# Tuning an antibody Fv against ribosomal protein bL21

The target, bacterial large ribosomal subunit protein bL21: MEAVVRTGGKQYLIKEGDRILIEKTGSDVGTEIRFDDILMISDNKKILSDPSELKSFKVSAKVLSNDKGKKLKVFKFRRRQNSKTLNGHRQSYQTVEITSISKGKKK

The starting antibody Fv, heavy and light variable domains: VH: EVQLVESGGGLVKPGGSLRLSCAASGFTFSDYPMSWVRQTPEKRLEWVATINEKGSKTYFPDSVQGRFTISRDNAKNSLYLQMNSLRAEDTAVYYCARASALLGRLYFISWGQGTTVTVSS VL: DIVMTQTPLSLSVTPGQPASISCKSSQSLEEVQGAGGLNWYLQKPGQSPQLLIYLARFRASGVPDRFSGSGSGTDFTLKISRVEAEDVGVYYCLQSDDLPLTFGGGTKVEIK

Predicted complex (target, then binder):
């Protein structure tokens, strides 16, 4: 089972056991986090993209470490418009391991 | 049900102009990037233009850059293609397409029926 | 521009038999965490194109599981495990890895 999740303004294609580098959450190393913004779920025989069906799924991960990391590619149009930016804060990252992708009962 | 209905096609001489429209229904129009894709008489498909959800960014291949303008009116659920300085090679069926992006990659999830543009002397 | 080359240009298939269509890109398509920016469309006679496969391997909503996509880098394949009469039409690949978006030339599938 695979999923596309959005966190920190970026999208990630993930399966159970994957380790991904995401923007730092508010959670400490060793804690379980949940991805609330699920864009797609793929089973061997089904692909779900309907928001109402996606709401029944839960994607959980464990925070493994705090890192400096490489940016992951999330959006790919080559001809981006220039924008002025203020000097921003350095982004902190975390490595997380996907612990489960499962259908839960909706409350 | 999702519907995309194109209009405004016709016969025009080289150097002329046409404005295509696409009326959308059955989905939240402002949530999706929109595109125009054309099919030549030889049945080749060619991407023509894309506009983002807000209408603040547009994208074109070099073959139409500077001649075509894409716009949208989210209040009217409408997509437009202004075609200027038309050439014989612009002759095609023009499809309105609802796009979606996943992992930064576009795909066309719904297509209209198309409107025919013929550019001929 | 990335050129997409489809083979064969046409094929005739006995109903119930498998079919395979190849799409080759002039440049390697970038993997995005195990998925490529390649789509497959079917245009049935007298209809507009419809999405079959996106990100090289995911079936669009409502597409039967007899359709499958695979491949990476420069070589991509659409397979139909058992061709049915409604599968007749022209199949196109599209790369959306890099602008401009470019389609393959099409593969016509007929029933013999």
């Amino acid at each position: 089972m695979e999923a596309v999740v959005r966190t920190g303004g970026k999208q990630y294609l993930i399966k159970e056991g994957d380790r991904i580098l995401i923007e730092k959450t508010g959670s400490d190393v060793g804690t379980e986090i949940r991805f609330d913004d699920i864009l797609m779920i793929s089973d061997n025989k089904k692909i779900l993209s309907d928001p109402s069906e996606l709401k029944s799924f839960k994607v959980s991960a464990k925070v493994l470490s705090n890192d400096k990391g490489k940016k992951l590619k999330v959006f790919k149009f080559r001809r981006r418009q220039n924008s002025k930016t203020l000097n921003g804060h350095r982004q902190s990252y975390q490595t997380v391991e996907i612990t489960s992708i499962s259908k839960g009962k909706k409350k | 049900e999702v519907q995309l209905v194109e209009s405004g096609g016709g016969l025009v001489k080289p150097g002329g102009s046409l404005r295509l429209s696409c009326a959308a229904s059955g989905f939240t129009f402002s949530d999706y990037p929109m595109s125009w894709v054309r099919q030549t008489p030889e049945k080749r498909l060619e991407w023509v233009a894309t506009i983002n959800e807000k209408g603040s960014k547009t994208y074109f291949p070099d073959s139409v850059q500077g001649r075509f303008t894409i716009s949208r009116d989210n209040a009217k659920n409408s997509l437009y293609l202004q075609m200027n300085s038309l050439r014989a090679e612009d002759t095609a069926v023009y499809y309105c397409a609802r796009a979606s992006a996943l992992l930064g990659r576009l795909y066309f999830i719904s297509w209209g029926q198309g409107t025919t543009v013929t550019v001929s002397s | 521009d990335i050129v997409m080359t489809q083979t064969p240009l046409s094929l005739s298939v006995t109903p119930g038999q498998p079919a395979s269509i190849s799409c080759k890109s002039s440049q390697s398509l970038e993997e995005v965490q195990g998925a490529g920016g390649l789509n497959w469309y079917l245009q049935k006679p007298g209809q507009s194109p419809q999405l079959l496969i996106y990100l090289a391997r995911f079936r669009a909503s409502g597409v039967p599981d007899r359709f499958s996509g695979s491949g990476s880098g420069t070589d991509f394949t659409l397979k139909i495990s058992r061709v049915e009469a409604e599968d007749v039409g022209v199949y196109y690949c599209l790369q959306s890895d890099d602008l401009p978006l470019t389609f393959g030339g099409g593969t016509k599938v007929e029933i013999k």

Residues are numbered sequentially along each chain, not by an antibody scheme. Antibody residues are marked heavy or light, and the rest belong to the target. All structures, and every verdict on binding, were computed rather than measured.

The site lay mainly on target strands carrying E2, V4, Q11 to L13, L39, M40, S42 and I47. From CDR-H3, heavy L102 packed against V4, L39 and M40, with heavy L103 lying along Q11 to L13. Light Q33 touched L13 and hydrogen-bonded to its backbone, while light E30, R57 and F58 completed the starting interface. Each candidate was built on the best design so far, called the template, and compared with it.

## Heavy K57T and light E30Y

The first candidate changed K to T at heavy position 57 and E to Y at light position 30. Heavy K57, in CDR-H2, had no stable contact, whereas light E30, in CDR-L1, formed a salt bridge with K73.

The model said the pair weakened the interface, and the template stayed. No reliable pose emerged. Tyrosine cannot form that salt bridge, which may have mattered, but the two effects could not be separated.

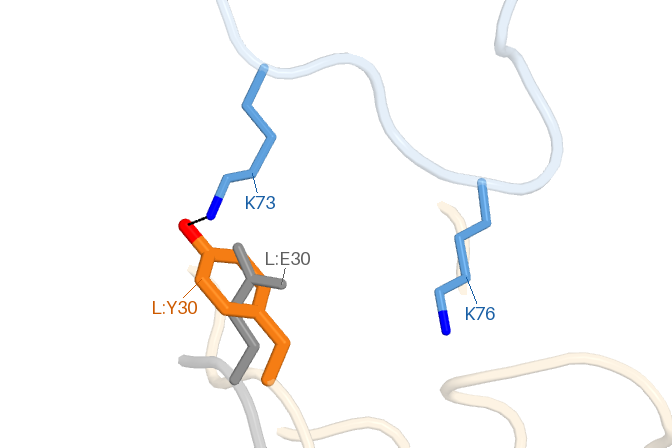
Light E30Y near K73 and K76, with the old side chain gray, the new one orange and target residues blue. Throughout, dashed lines are the polar contacts of just the one model drawn; the text counts only contacts that most of the models share.

## Heavy L103K and light F58V

Next came L to K at heavy position 103 and F to V at light position 58. The leucine packed against Q11, Y12 and L13 and made a backbone hydrogen bond to Q11. The phenylalanine, in CDR-L2, covered E2, L13, M40, S42 and I47.

Once these were introduced, the predicted interaction weakened, and the candidate was dropped. Its placement was uncertain. Lysine would bring charge to a largely nonpolar contact, and valine would cover less surface than a ring.

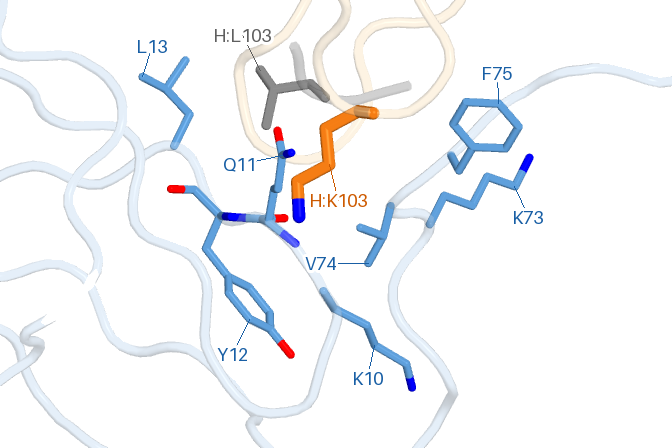
Heavy L103K, laid onto the template's pose, with target residues including Q11, Y12 and L13.

## Light E31D and V32I

Two CDR-L1 neighbors changed, E to D at light position 31 and V to I at light position 32. The glutamate made no lasting contact, and the valine only grazed L13.

With these tried, binding rose, per the model, and the candidate became the template. The aspartate also lacked a contact, and the isoleucine still only grazed L13, so the contacts did not explain the gain.

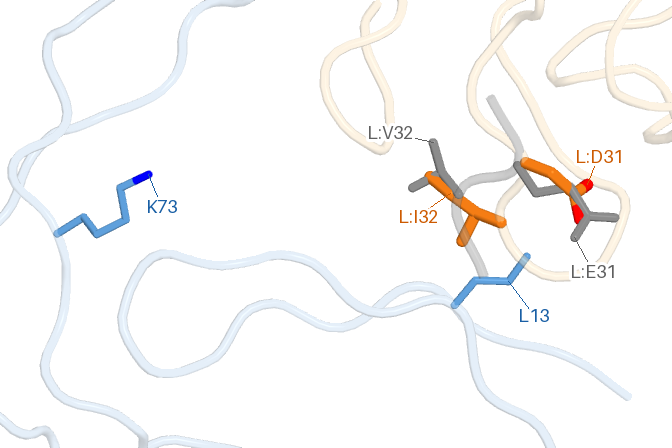
Light V32I and E31D, with L13 and K73.

## Heavy L103I with light R59K, D98F and L99F

This candidate combined L to I at heavy position 103 with R to K at light 59, D to F at light 98 and L to F at light 99. Heavy L103 lay along Q11 to L13. Light R59, in CDR-L2, brushed N44, K45 and I47. In CDR-L3, light D98 brushed R80 and Q81, and light L99 brushed R79 and R80.

The set was predicted to be unfavorable for binding and was not kept. The model could not place it reliably. Isoleucine branches closer to the backbone than leucine and may have fitted less well, though any of the four could have contributed.

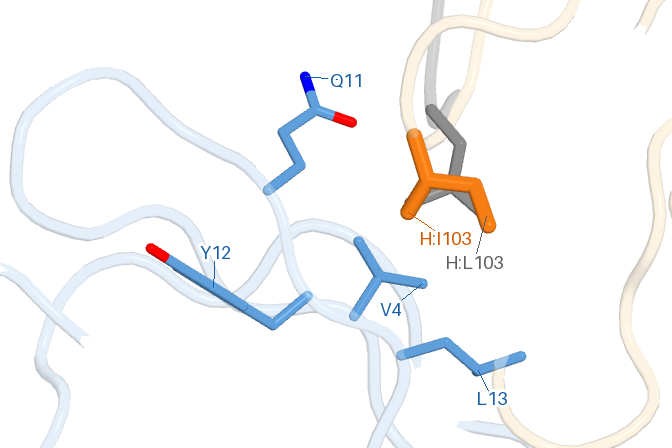
Heavy L103I beside V4, Q11, Y12 and L13.

## Heavy L103T and light R57W

The substitutions were L to T at heavy position 103, the contact with Q11 to L13, and R to W at light position 57, the CDR-L2 residue salt-bridged to E2.

The model said they greatly weakened the interface, so the template stood. There was no dependable pose. Threonine offers less nonpolar surface and tryptophan has no positive charge, so two contacts probably suffered together.

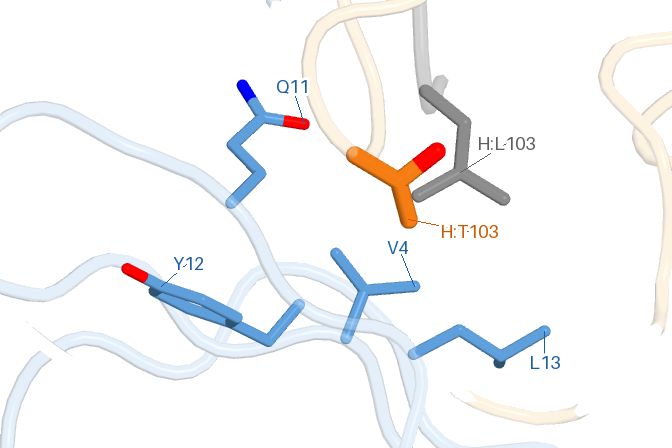
Heavy L103T with V4, Q11, Y12 and L13.

## Light R59L and D98E

Here R went to L at light position 59, and D to E at light position 98. The arginine had skimmed N44, K45 and I47, and the aspartate R80 and Q81.

After these changes, the predicted interaction persisted about unaltered, and the template was retained. The leucine skimmed K45 and I47, while the glutamate had no stable contact. Both positions probably contributed little through direct contact.

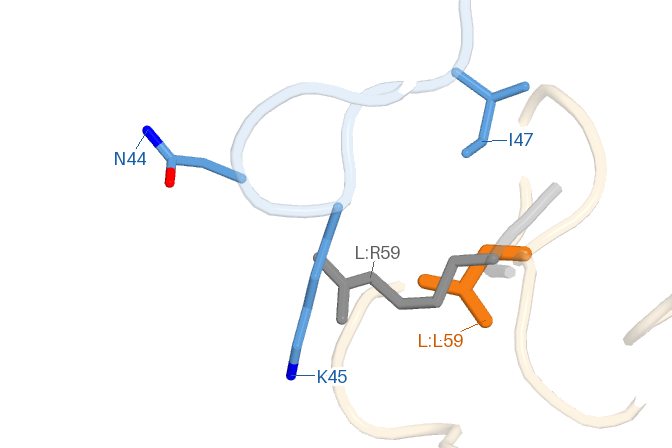
Light R59L near N44, K45 and I47.

## Heavy L103Y and G104D with light F58W and L99F

The heavy chain took L to Y at position 103 and G to D at 104, and the light chain took F to W at 58 and L to F at 99. Heavy L103 packed along Q11 to L13, and heavy G104 grazed Q11. Light F58 rested on L13, M40, S42 and I47, and light L99 grazed R79 and R80.

When this combination was tried, modelled binding dropped steeply, and it was discarded. No trustworthy pose was found. Every substitution added bulk, so crowding was a plausible cause.

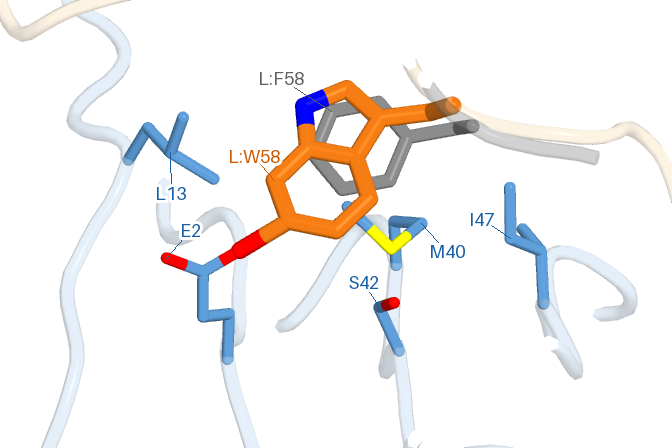
Light F58W among E2, L13, M40, S42 and I47.

## Heavy L103T with light I32W, F58I and D98Q

This candidate joined L to T at heavy position 103 with I to W at light 32, F to I at light 58 and D to Q at light 98. Heavy L103 and light F58 both packed on L13 and nearby strand residues. Light I32 touched L13 only faintly, as light D98 did R80 and Q81.

The combination was computed to be strongly unfavorable for binding and was set aside. Its pose was unresolved. Shrinking two packing residues at once may have been costly, although the bulky tryptophan was another suspect.

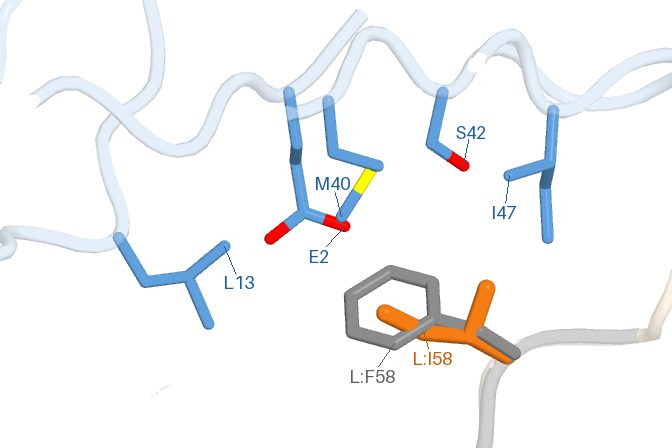
Light F58I, laid onto the template's pose, with E2, L13, M40, S42 and I47.

## Light R57K and D98P

R became K at light position 57, which paired with E2, and D became P at light position 98, which brushed R80 and Q81.

The model said the interface weakened, leaving the template in place. It offered no firm pose. Lysine keeps the charge but lacks arginine's reach and forked hydrogen-bonding group. Alternatively, proline may have distorted CDR-L3.

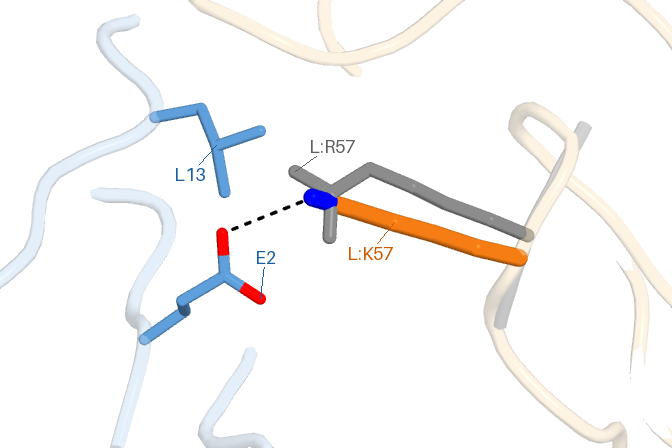
Light R57K beside E2 and L13.

## Heavy A101S and light R59Q

The next pair was A to S at heavy position 101, a CDR-H3 residue without stable contact, and R to Q at light position 59, which skimmed N44, K45 and I47.

Once they were in place, the predicted interaction strengthened, and this became the template. The serine grazed F77, the glutamine skimmed K45 and I47, and light D65 gained a backbone hydrogen bond to K45. Removing a positive charge near K45 may have helped, but the uncharged leucine had brought no gain earlier, so charge alone was an incomplete explanation.

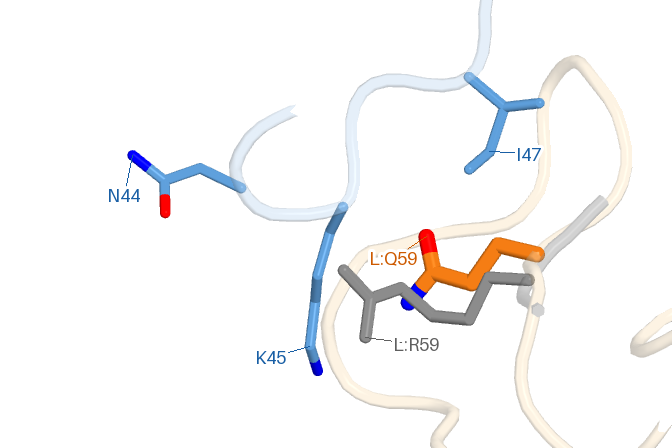
Light R59Q with N44, K45 and I47.

## Light G36S and A56T

G changed to S at light position 36, in CDR-L1, and A to T at light position 56, in CDR-L2. Neither original residue held a contact with the target.

With the pair tried, computed binding rose, and both were carried forward. The new residues made no stable contact either, but heavy L103 now also packed against V4. A subtle shift in the loops might have seated that leucine better.

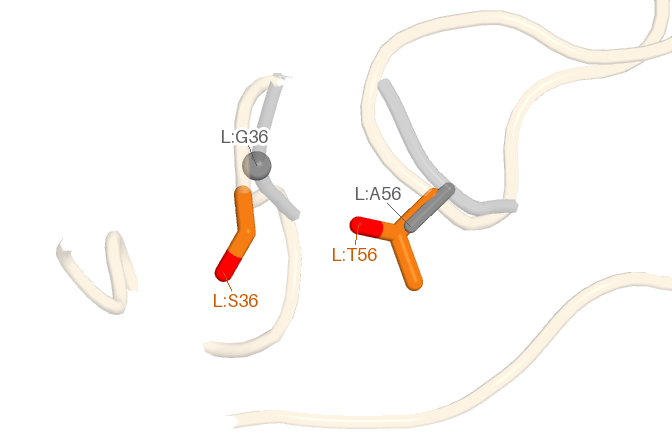
Light G36S and A56T, with no target residue close enough to be drawn.

## Light E30Q and D97H

This candidate changed E to Q at light position 30 and D to H at light position 97, in CDR-L3. Neither had a stable contact in this template, light E30 having lost its starting salt bridge.

The pair was predicted to be unfavorable for binding and was not adopted. Neither replacement made a stable contact, leaving the loss unexplained. Removing two negative charges could have reduced longer-range attraction to K73 and K76.

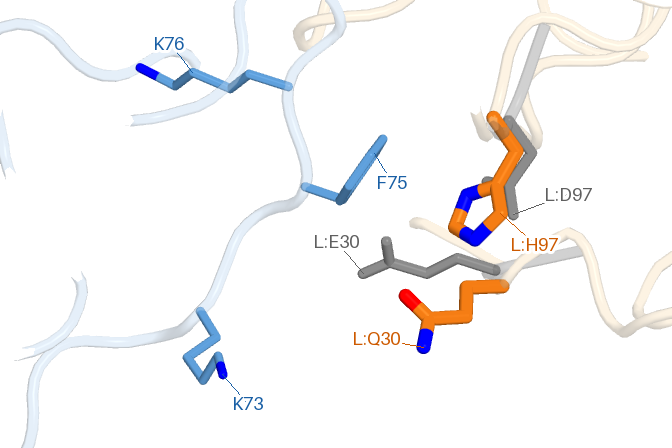
Light D97H and E30Q, with K73, F75 and K76.

## Heavy Y59N, S100K and Y107R with light D98E

The heavy chain received Y to N at position 59, in CDR-H2, plus S to K at 100 and Y to R at 107, in CDR-H3. The light chain received D to E at 98. None of the four engaged the target steadily.

The model said the set strengthened the interface, and it became the template. The replacements made no lasting contacts, so the cause was unclear. Because positive charge was added, a simple preference for a more acidic antibody seemed unlikely.

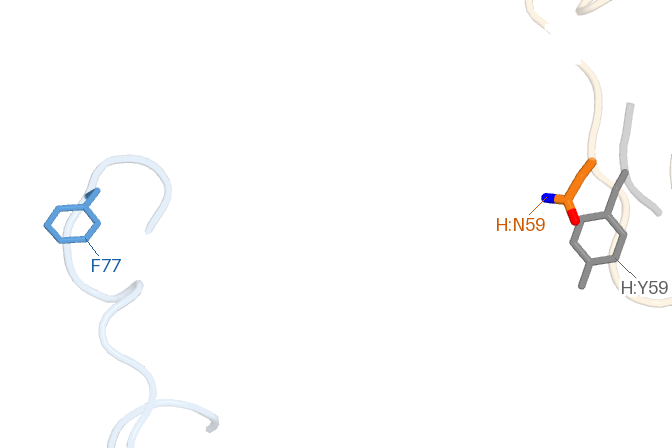
Heavy Y59N and the target's F77.

## Light Y54R and F58Y

Y went to R at light position 54, a framework residue that grazed M40, I47 and S49. F went to Y at light position 58, which packed on M40, S42 and I47.

Once both were introduced, the predicted interaction weakened sharply, and the template stayed. Yet the arginine hydrogen-bonded to S49, and the tyrosine hydrogen-bonded to E2 while adding packing on E2 and L13. Polar groups must shed water to enter an interface, and the new bonds may not have repaid that cost.

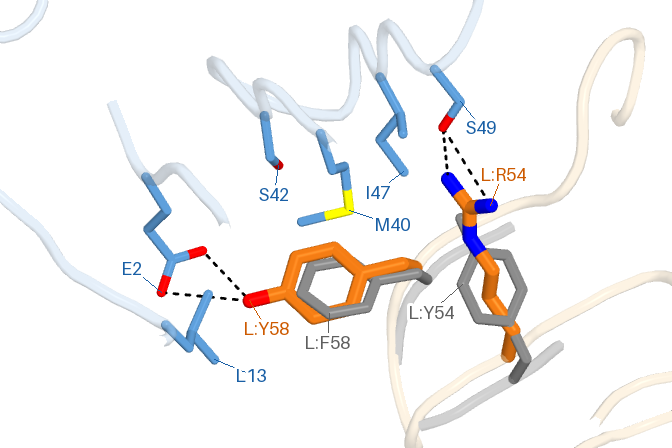
Light F58Y and Y54R, with E2, L13, M40, S42, I47 and S49.

## Heavy L103I and light F58Y

L changed to I at heavy position 103, which packed on V4, Q11, Y12 and L13. F changed to Y at light position 58, which sat against M40, S42 and I47.

When these were tried, binding fell far below the template's, per the model, and neither was kept. The isoleucine retained V4, Q11 and the backbone hydrogen bond but lost Y12 and L13, suggesting that shape mattered as well as hydrophobicity. The tyrosine again bonded to E2. It appeared in two large losses, though never alone.

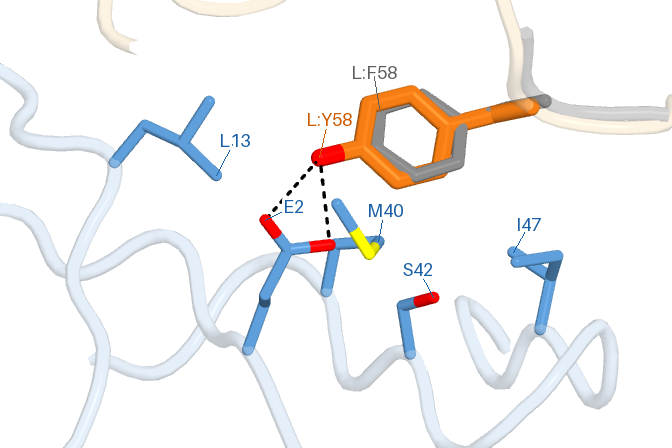
Light F58Y against E2, L13, M40, S42 and I47.

## The resulting design

The best design overall was the template that received heavy Y59N, S100K and Y107R with light D98E. It also carried heavy A101S and light E31D, V32I, G36S, A56T and R59Q. It was predicted to bind far better than the start, with a confidently modelled interface.

Its sequence: VH: EVQLVESGGGLVKPGGSLRLSCAASGFTFSDYPMSWVRQTPEKRLEWVATINEKGSKTNFPDSVQGRFTISRDNAKNSLYLQMNSLRAEDTAVYYCARAKSLLGRLRFISWGQGTTVTVSS VL: DIVMTQTPLSLSVTPGQPASISCKSSQSLEDIQGASGLNWYLQKPGQSPQLLIYLTRFQASGVPDRFSGSGSGTDFTLKISRVEAEDVGVYYCLQSDELPLTFGGGTKVEIK

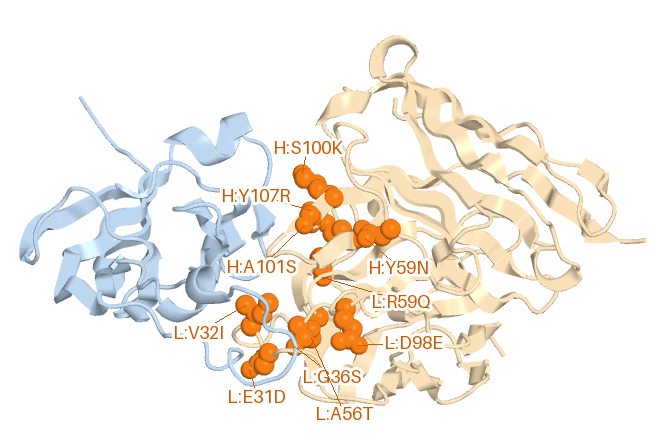
The final complex, with the target pale blue, the antibody pale orange and side chains that differ from the start as orange spheres.

## What bL21 wants from a binder

The predictions favored an unchanged core of five residues. Two leucines supplied nonpolar packing: heavy L102 against V4, L39 and M40, and heavy L103 against V4 and Q11 to L13, with a backbone hydrogen bond to Q11. Light F58 laid a nonpolar ring on M40, S42 and I47. Light R57 provided a long positive side chain for E2, and light Q33 an amide for the L13 backbone. Heavy L102 and light Q33 were never varied, so their importance rested on contacts alone.

Every candidate that altered heavy L103, light R57 or light F58 fared worse, although none did so in isolation. The predictions therefore argued against resizing these residues, even conservatively, or adding polar groups to the nonpolar patch for the sake of a hydrogen bond. They favored exploring positions with little or no direct contact, where all the gains arose, while treating the acidic light E30 and D97 with caution.